# Mutating a nanobody against a beetle BED-type protein

The target is a BED-type domain-containing protein from the bean weevil Acanthoscelides obtectus, possibly just one domain of it. The site combines helices bearing lysines and hydrophobic residues with leucine-rich strands and nearby loops.

Target sequence: MCLLCNKVLGNDAMKPSKLQDHLRRCHPDKTEKDLKYFQTRRHKEMMMLLISYLQTTHFSIQLDESTLPDNAALLLAFVRFIMNQEIYEELLFARTLITDTKGESIFHVLKDYFIQKAIPLSNIISVATDGAPAMVGRYRGFISYLKQNVSGVLAIH

Starting nanobody: QVQLVESGGGLAKPGGSLRLSCVATGTLDRVLLMGWYRQAPGKDRELVAEIDVFDGTVYADSVKGRFTISRDDAKNAVYLQMSDLKSEDTAVYYCNIIIRYYVGGHRRLERYWGQGTRVTVSS

Predicted structure:
């Protein structure tokens, strides 16, 4: 569950069972598909609020490269931040690595996503990756490219 | 299990438009990515467009500005609006979905493919 969903869903949260009860009482013509529709729409709105939050605040990211059973490579990016003295971690994006899995290519995937969502790269304060050469290689690793573009960013493995 | 059903393929003239649809059924717990690939005769399957759960998109260079991917989470559907079609767009188009789930605390990724829908662009 993401930060924005928790914030919106506080003590009177629109949990599945509570939403379903509301639909039965006030909208008796709705179904389970309609429940999924309302939950899906609220989730998307929460994700848009997360993007807007990241555009104006500082955060940490974690990058994971995963391999599908068909040997395709997938990049997952998570954001971590502190709000109201609580640590939150949310998936930010997933992207197929089409060209290769080298550090430069991974950096460009990250940069392109940040541009698409209008999130400044400079809002990144730290990055966590595995220790693979594609990530931590001194001259051609992802972290090397990130540090060339974000002054003072901290790397954690 | 996840099943994907594509529709909307067919014959088009150059400059024409088609809209591909893909509807997913089954256990759809953690969809990460939905997308369209295509395979022309004698060529490898290539990514056309991909959209993540936060509407982040990527397009092949050959289709940028002409094709638009979108999704409807309530219907578990993904769409490819194809405009300004060219003969080079002739291919079988495959929908795919990548999901994430956990087994004993370990992350697993699975990809599912549709059977494909044929698009032919000819004068």

All structures and outcomes here are computed, and nothing has been measured. Numbering is sequential along each chain, without an antibody scheme. Mutations are always in the nanobody, and each step builds on, and is compared with, the best design so far.

## 1. Asp55Arg and Leu109Phe

Predicted binding is about unchanged, so neither mutation is kept. In CDR2, Arg55 gives up the aspartate's salt bridge to target Lys44. In CDR3, Phe109 keeps target Leu74 and trades Leu68 for Ser66 and Leu76. Either both changes matter little or they cancel.

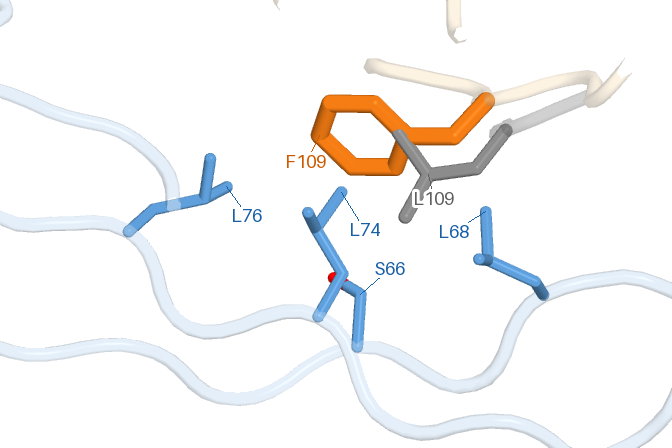
Leu109Phe near target Ser66, Leu68, Leu74 and Leu76, with the old side chain gray, the new one orange and the target blue. Each close-up shows one of several predicted models, with close polar atoms joined by dashes; the text follows the consensus of the predictions, so the two can differ.

## 2. Leu33Ala and Phe54Leu

This pair scores below the starting design. CDR1's Leu33 rests on target Leu74, Ala94 and Arg95, and alanine, probably too short, loses that packing. CDR2's Leu54 still meets target Met47 but exchanges Leu91 and Leu92 for Ile51 and Lys117.

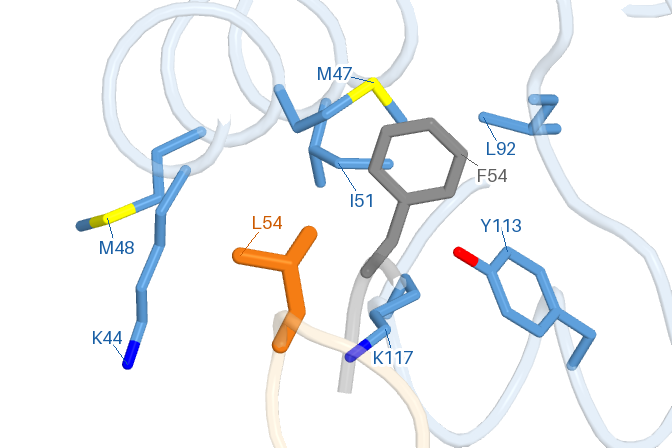
Phe54Leu among target Met47, Ile51, Leu92 and Lys117.

## 3. Arg100Met and Glu110Asp

Predicted binding is stronger, making this the best design so far. Both CDR3 positions hardly meet the target before or after, so their contacts don't explain the gain. Elsewhere, nanobody Leu32 picks up target Ala94, while Leu33 loses Leu74.

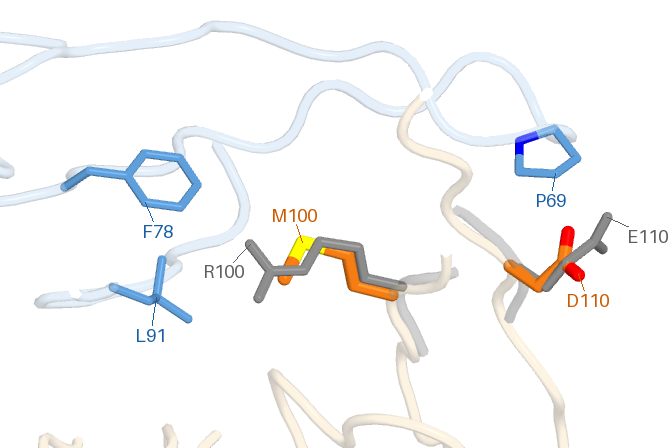
Arg100Met and Glu110Asp with target Pro69, Phe78 and Leu91.

## 4. Leu33Asn and Arg107His

Together these are predicted to destabilize the complex severely. Asn33 hydrogen-bonds to the backbone of target Ala94 but stops packing against Arg95. CDR3's His107 keeps target Leu76 and loses Phe78 and the Asp64 salt bridge. The new hydrogen bond may poorly repay burying a polar group, though either mutation could be responsible.

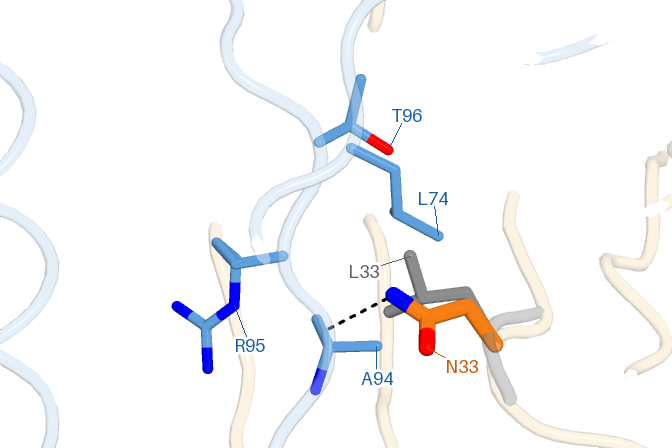
Leu33Asn beside target Leu74, Ala94, Arg95 and Thr96.

## 5. Phe54Ile and Tyr102Arg

The pair scores above the best design so far and replaces it. Ile54 keeps target Met47, Ile51 and the backbone hydrogen bond to Lys117, and trades Leu50 and Leu92 for packing on Lys117. CDR3 position 102 has no stable contact either way. Nanobody Asp52 gains a salt bridge to target Arg95, so a local adjustment may help, but the credit can't be divided.

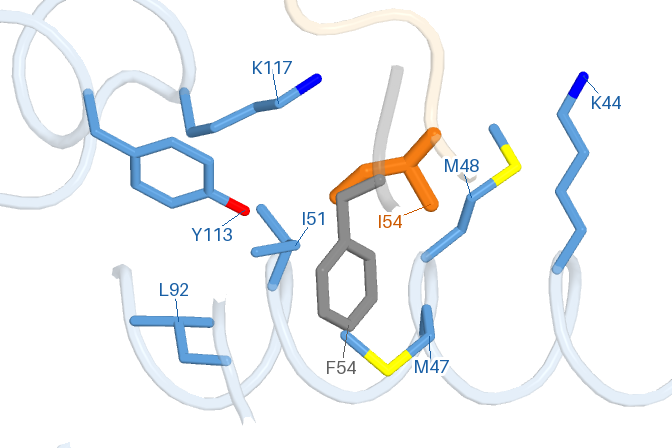
Phe54Ile with target Met47, Ile51, Leu92 and Lys117.

## 6. Arg30Trp and Arg107Asn

With these, predicted binding is weaker. CDR1's Arg30 lies against target Leu91, whereas tryptophan turns to His43. The shorter Asn107 loses target Phe78 and finds no other partner. Arginine's long hydrocarbon stem may be useful at either position.

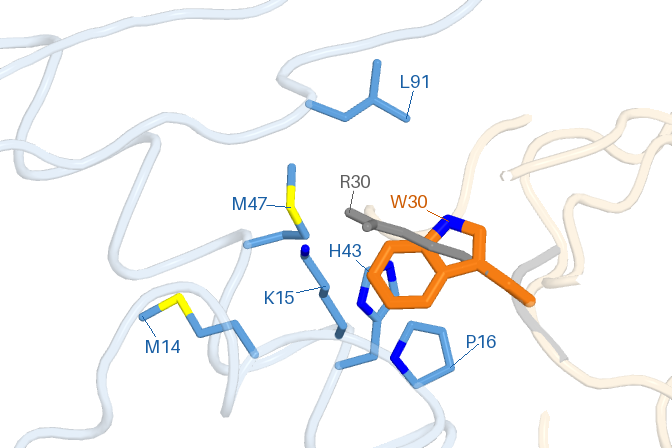
Arg30Trp near target His43 and Leu91.

## 7. Leu109Tyr and Arg111Ser

The result scores level with the best design so far, which stays. Tyr109 adds target Ser66 and Leu76 to its Leu74 contact, while Ser111, also in CDR3, forfeits the salt bridge to target Asp70. Broader packing might offset the lost charge pair.

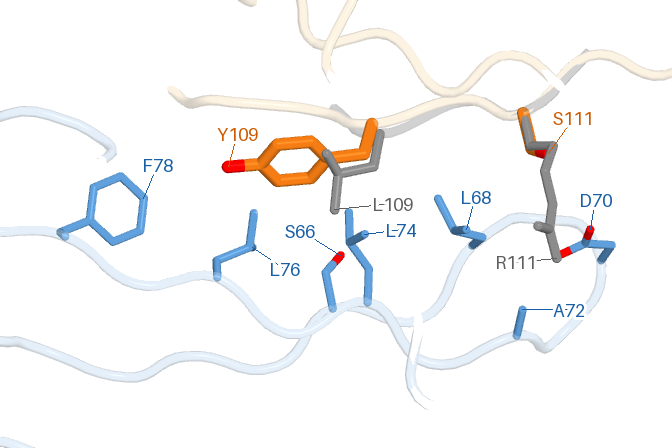
Leu109Tyr and Arg111Ser with target Ser66, Asp70, Leu74 and Leu76.

## 8. Ile54Lys and Thr57Asn

Predicted binding hardly moves, and neither is carried forward. Lys54 packs against target Met47, Ile51 and Leu92 and hydrogen-bonds to the Leu91 and Leu92 backbone, so its stem plausibly substitutes for a hydrophobic residue. CDR2's Asn57 retains the bond to target Gln116, which uses the nanobody's backbone.

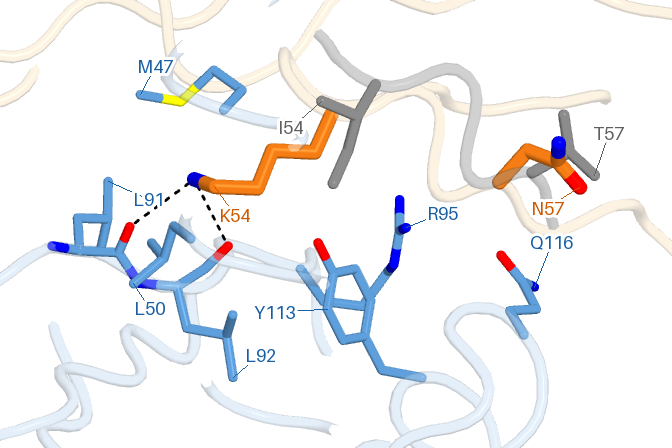
Ile54Lys and Thr57Asn near target Met47, Leu91, Leu92 and Gln116.

## 9. Leu109Arg and Asp110Ile

This variant scores below the best design so far. Arg109 keeps target Leu74 and adds Leu76, a salt bridge to Asp64 and a hydrogen bond to Ser66, while position 110 stays peripheral. Nanobody Arg107 loses target Phe78. Stripping water from a charge beside leucines may cost more than the new bonds return.

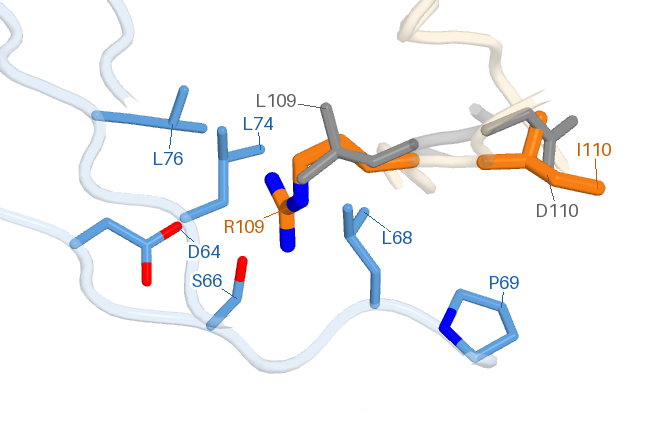
Leu109Arg and Asp110Ile with target Asp64, Ser66, Leu74 and Leu76.

## 10. Arg30Tyr and Leu32Val

These CDR1 mutations are predicted to destabilize the complex. Tyr30 keeps target Leu91 and adds His43, and Val32 keeps Ala94 and adds Leu91. The contacts offer no clear reason for the decline.

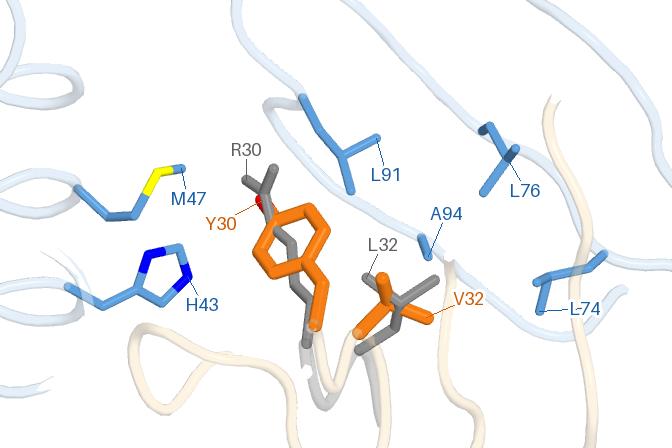
Arg30Tyr and Leu32Val near target His43, Leu91 and Ala94.

## 11. Asp29Gln and Ile54Ala

Predicted binding stays much the same, so the pair is set aside. CDR1 position 29 goes from grazing target Lys36 to no lasting contact. Ala54 sheds all of isoleucine's packing but keeps the backbone bond to target Lys117. Neighboring Val53 now meets target Lys44 and Met47, perhaps compensating.

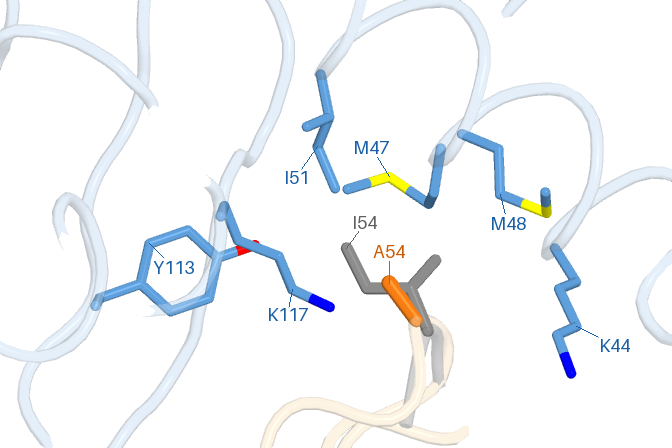
Ile54Ala with target Lys44, Met47, Ile51 and Lys117.

## 12. Arg30Phe and Arg111Ala

Here predicted binding is weaker. Phe30 leaves target Leu91 for Lys15 and Pro16, Ala111 loses the Asp70 salt bridge, and Ile54's backbone bond to Lys117 disappears. Losing that salt bridge is tolerated in step 7, and every variant with an aromatic at 30 has declined, so suspicion leans toward Phe30.

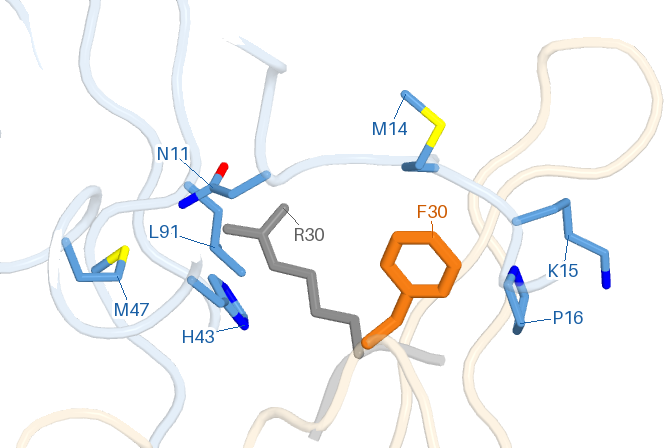
Arg30Phe near target Lys15, Pro16 and Leu91.

## 13. Gly56Leu and Ile98Val

The combination scores below the best design so far. CDR2's Leu56 packs against target Tyr113, Gln116 and Lys117, where glycine has little contact. CDR3's smaller Val98 keeps target Leu68 but loses Leu74. Nanobody Leu33 and Asp52 both let go of target Arg95, hinting that the added bulk shifts the loops.

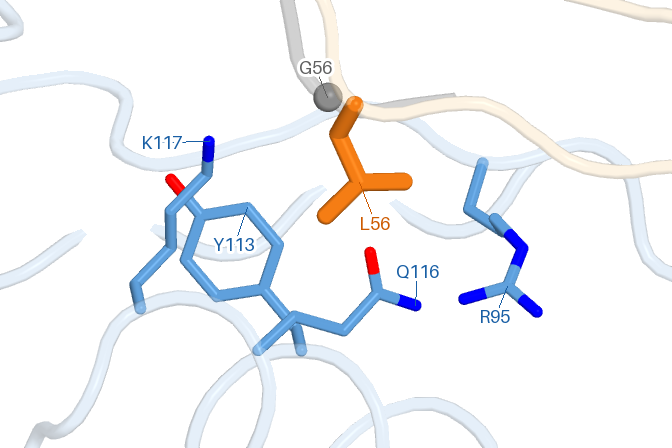
Gly56Leu beside target Arg95, Tyr113, Gln116 and Lys117.

## 14. Asp52Arg and Leu109Phe

Predicted binding is far weaker. In CDR2, Arg52 abandons the salt bridge to target Arg95 for Tyr113 and Gln116, and Ile54 loses target Ile51 and its backbone bond to Lys117. Phe109 packs as in step 1, where it is tolerated. That points to Arg52, a bulky positive residue near a target arginine, as the likelier cause.

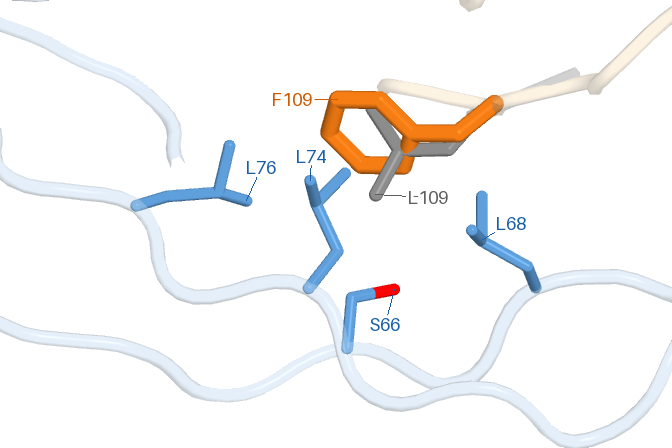
Leu109Phe against target Ser66, Leu74 and Leu76.

## 15. Asp55Glu and Leu109Ile

These score on a par with the best design so far and are not kept. Glu55 preserves the salt bridge to target Lys44, and Ile109 adds Leu76 to Leu74. Both conserve the original chemistry, which fits the flat result.

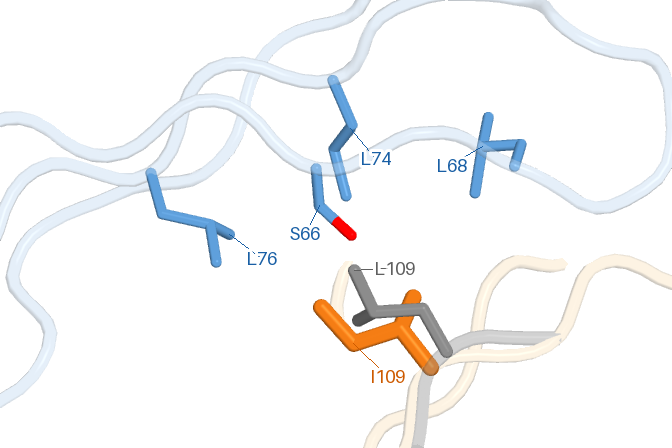
Leu109Ile with target Leu74 and Leu76.

## 16. Leu28Arg and Thr57Glu

This step is predicted to destabilize the complex. In CDR1, Arg28 loses leucine's backbone hydrogen bond to target Lys36, and nearby Arg30 slips off target Leu91. Glu57 retains its backbone bond to target Gln116. A disturbed CDR1 is plausible, although the new charge at 57 could contribute.

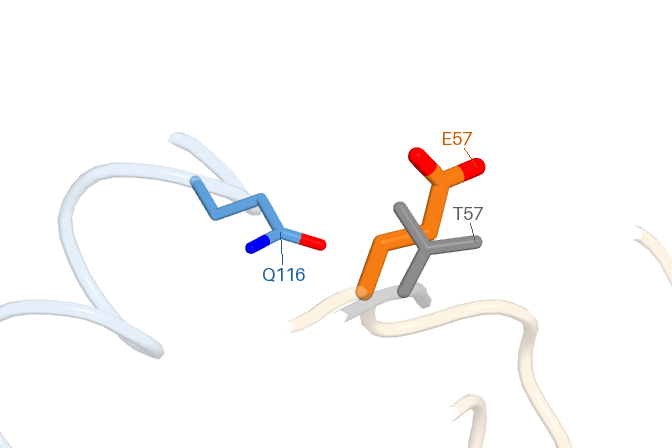
Thr57Glu next to target Gln116.

## 17. Ile54Met and Asp55Trp

Predicted binding is essentially the same, so the best design so far stands. Met54 keeps target Met47, Ile51 and the Lys117 backbone bond, and adds Leu92. Trp55 swaps the Lys44 salt bridge for packing against target Lys44, Met47 and Met48, apparently a fair exchange.

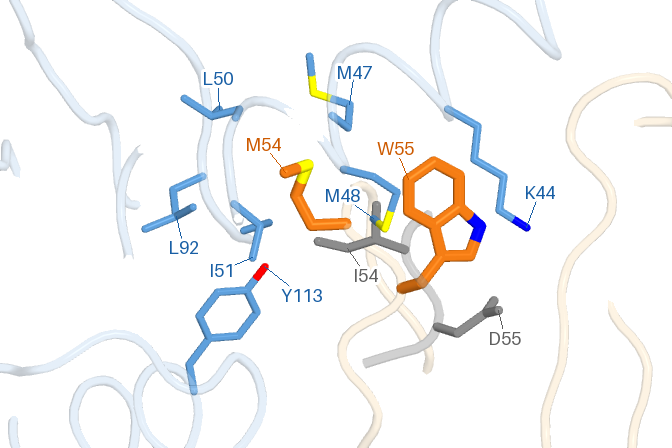
Ile54Met and Asp55Trp with target Lys44, Met47, Met48, Ile51 and Leu92.

## 18. Leu33Ile and Val53Phe

The pair is predicted to stabilize the complex and is carried forward. Ile33 keeps target Ala94 and Arg95. In CDR2, Phe53 leaves valine's partner, target His43, to pack against Leu91, Leu92 and Phe93, while its backbone hydrogen-bonds to Lys44. Nanobody Asp52 trades its Arg95 salt bridge for hydrogen bonds to target Tyr113 and the Ala94 backbone. A ring on that hydrophobic strand is an appealing explanation, but neither mutation is tested alone.

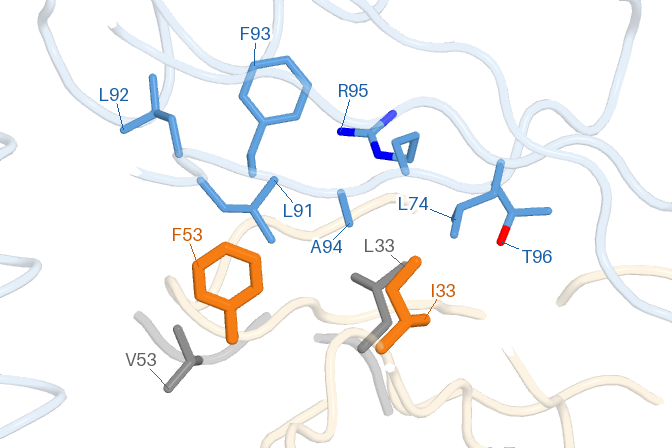
Leu33Ile and Val53Phe along target Leu91, Leu92, Phe93, Ala94 and Arg95.

## The final design and what the target wants

Step 18 gives the overall best, with a confidently modelled interface and predicted binding far stronger than at the start. It carries Leu33Ile, Val53Phe, Phe54Ile, Arg100Met, Tyr102Arg and Glu110Asp.

Final nanobody: QVQLVESGGGLAKPGGSLRLSCVATGTLDRVLIMGWYRQAPGKDRELVAEIDFIDGTVYADSVKGRFTISRDDAKNAVYLQMSDLKSEDTAVYYCNIIIMYRVGGHRRLDRYWGQGTRVTVSS

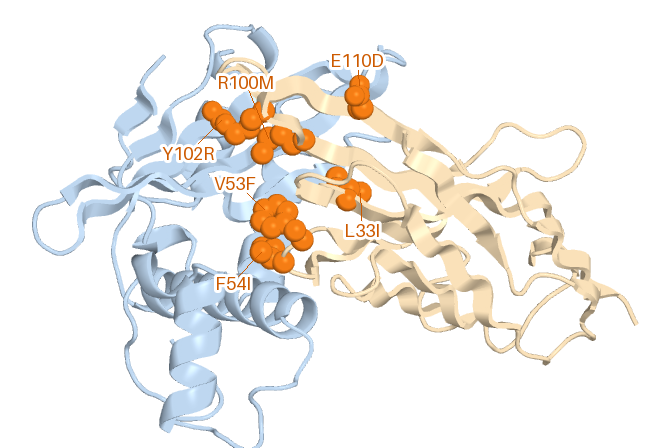
The final complex, with the target pale blue, the nanobody pale orange and side chains that differ from the start as orange spheres.

Because mutations come in pairs, single-position preferences are inferences. The predictions favor covering the target strand from Leu91 to Thr96, with leucine or isoleucine at nanobody position 33, phenylalanine at 53, and Glu50 and Asp52 supplying hydrogen bonds. Position 54 faces target Met47 and Ile51 and accepts varied side chains, with its backbone bond to Lys117 present in every tolerated replacement. Position 55 is also permissive.

In CDR3, the predictions favor keeping Ile98 and an aliphatic or aromatic residue at 109 against target Leu74, and Arg107 near Asp64. Arg111's salt bridge to target Asp70 looks more negotiable.

They disfavor arginine at 52 most clearly, along with alanine or asparagine at 33, aromatics at 30 and shorter residues at 107. More tentatively, they argue against arginine at 28 or 109 and bulk at 56.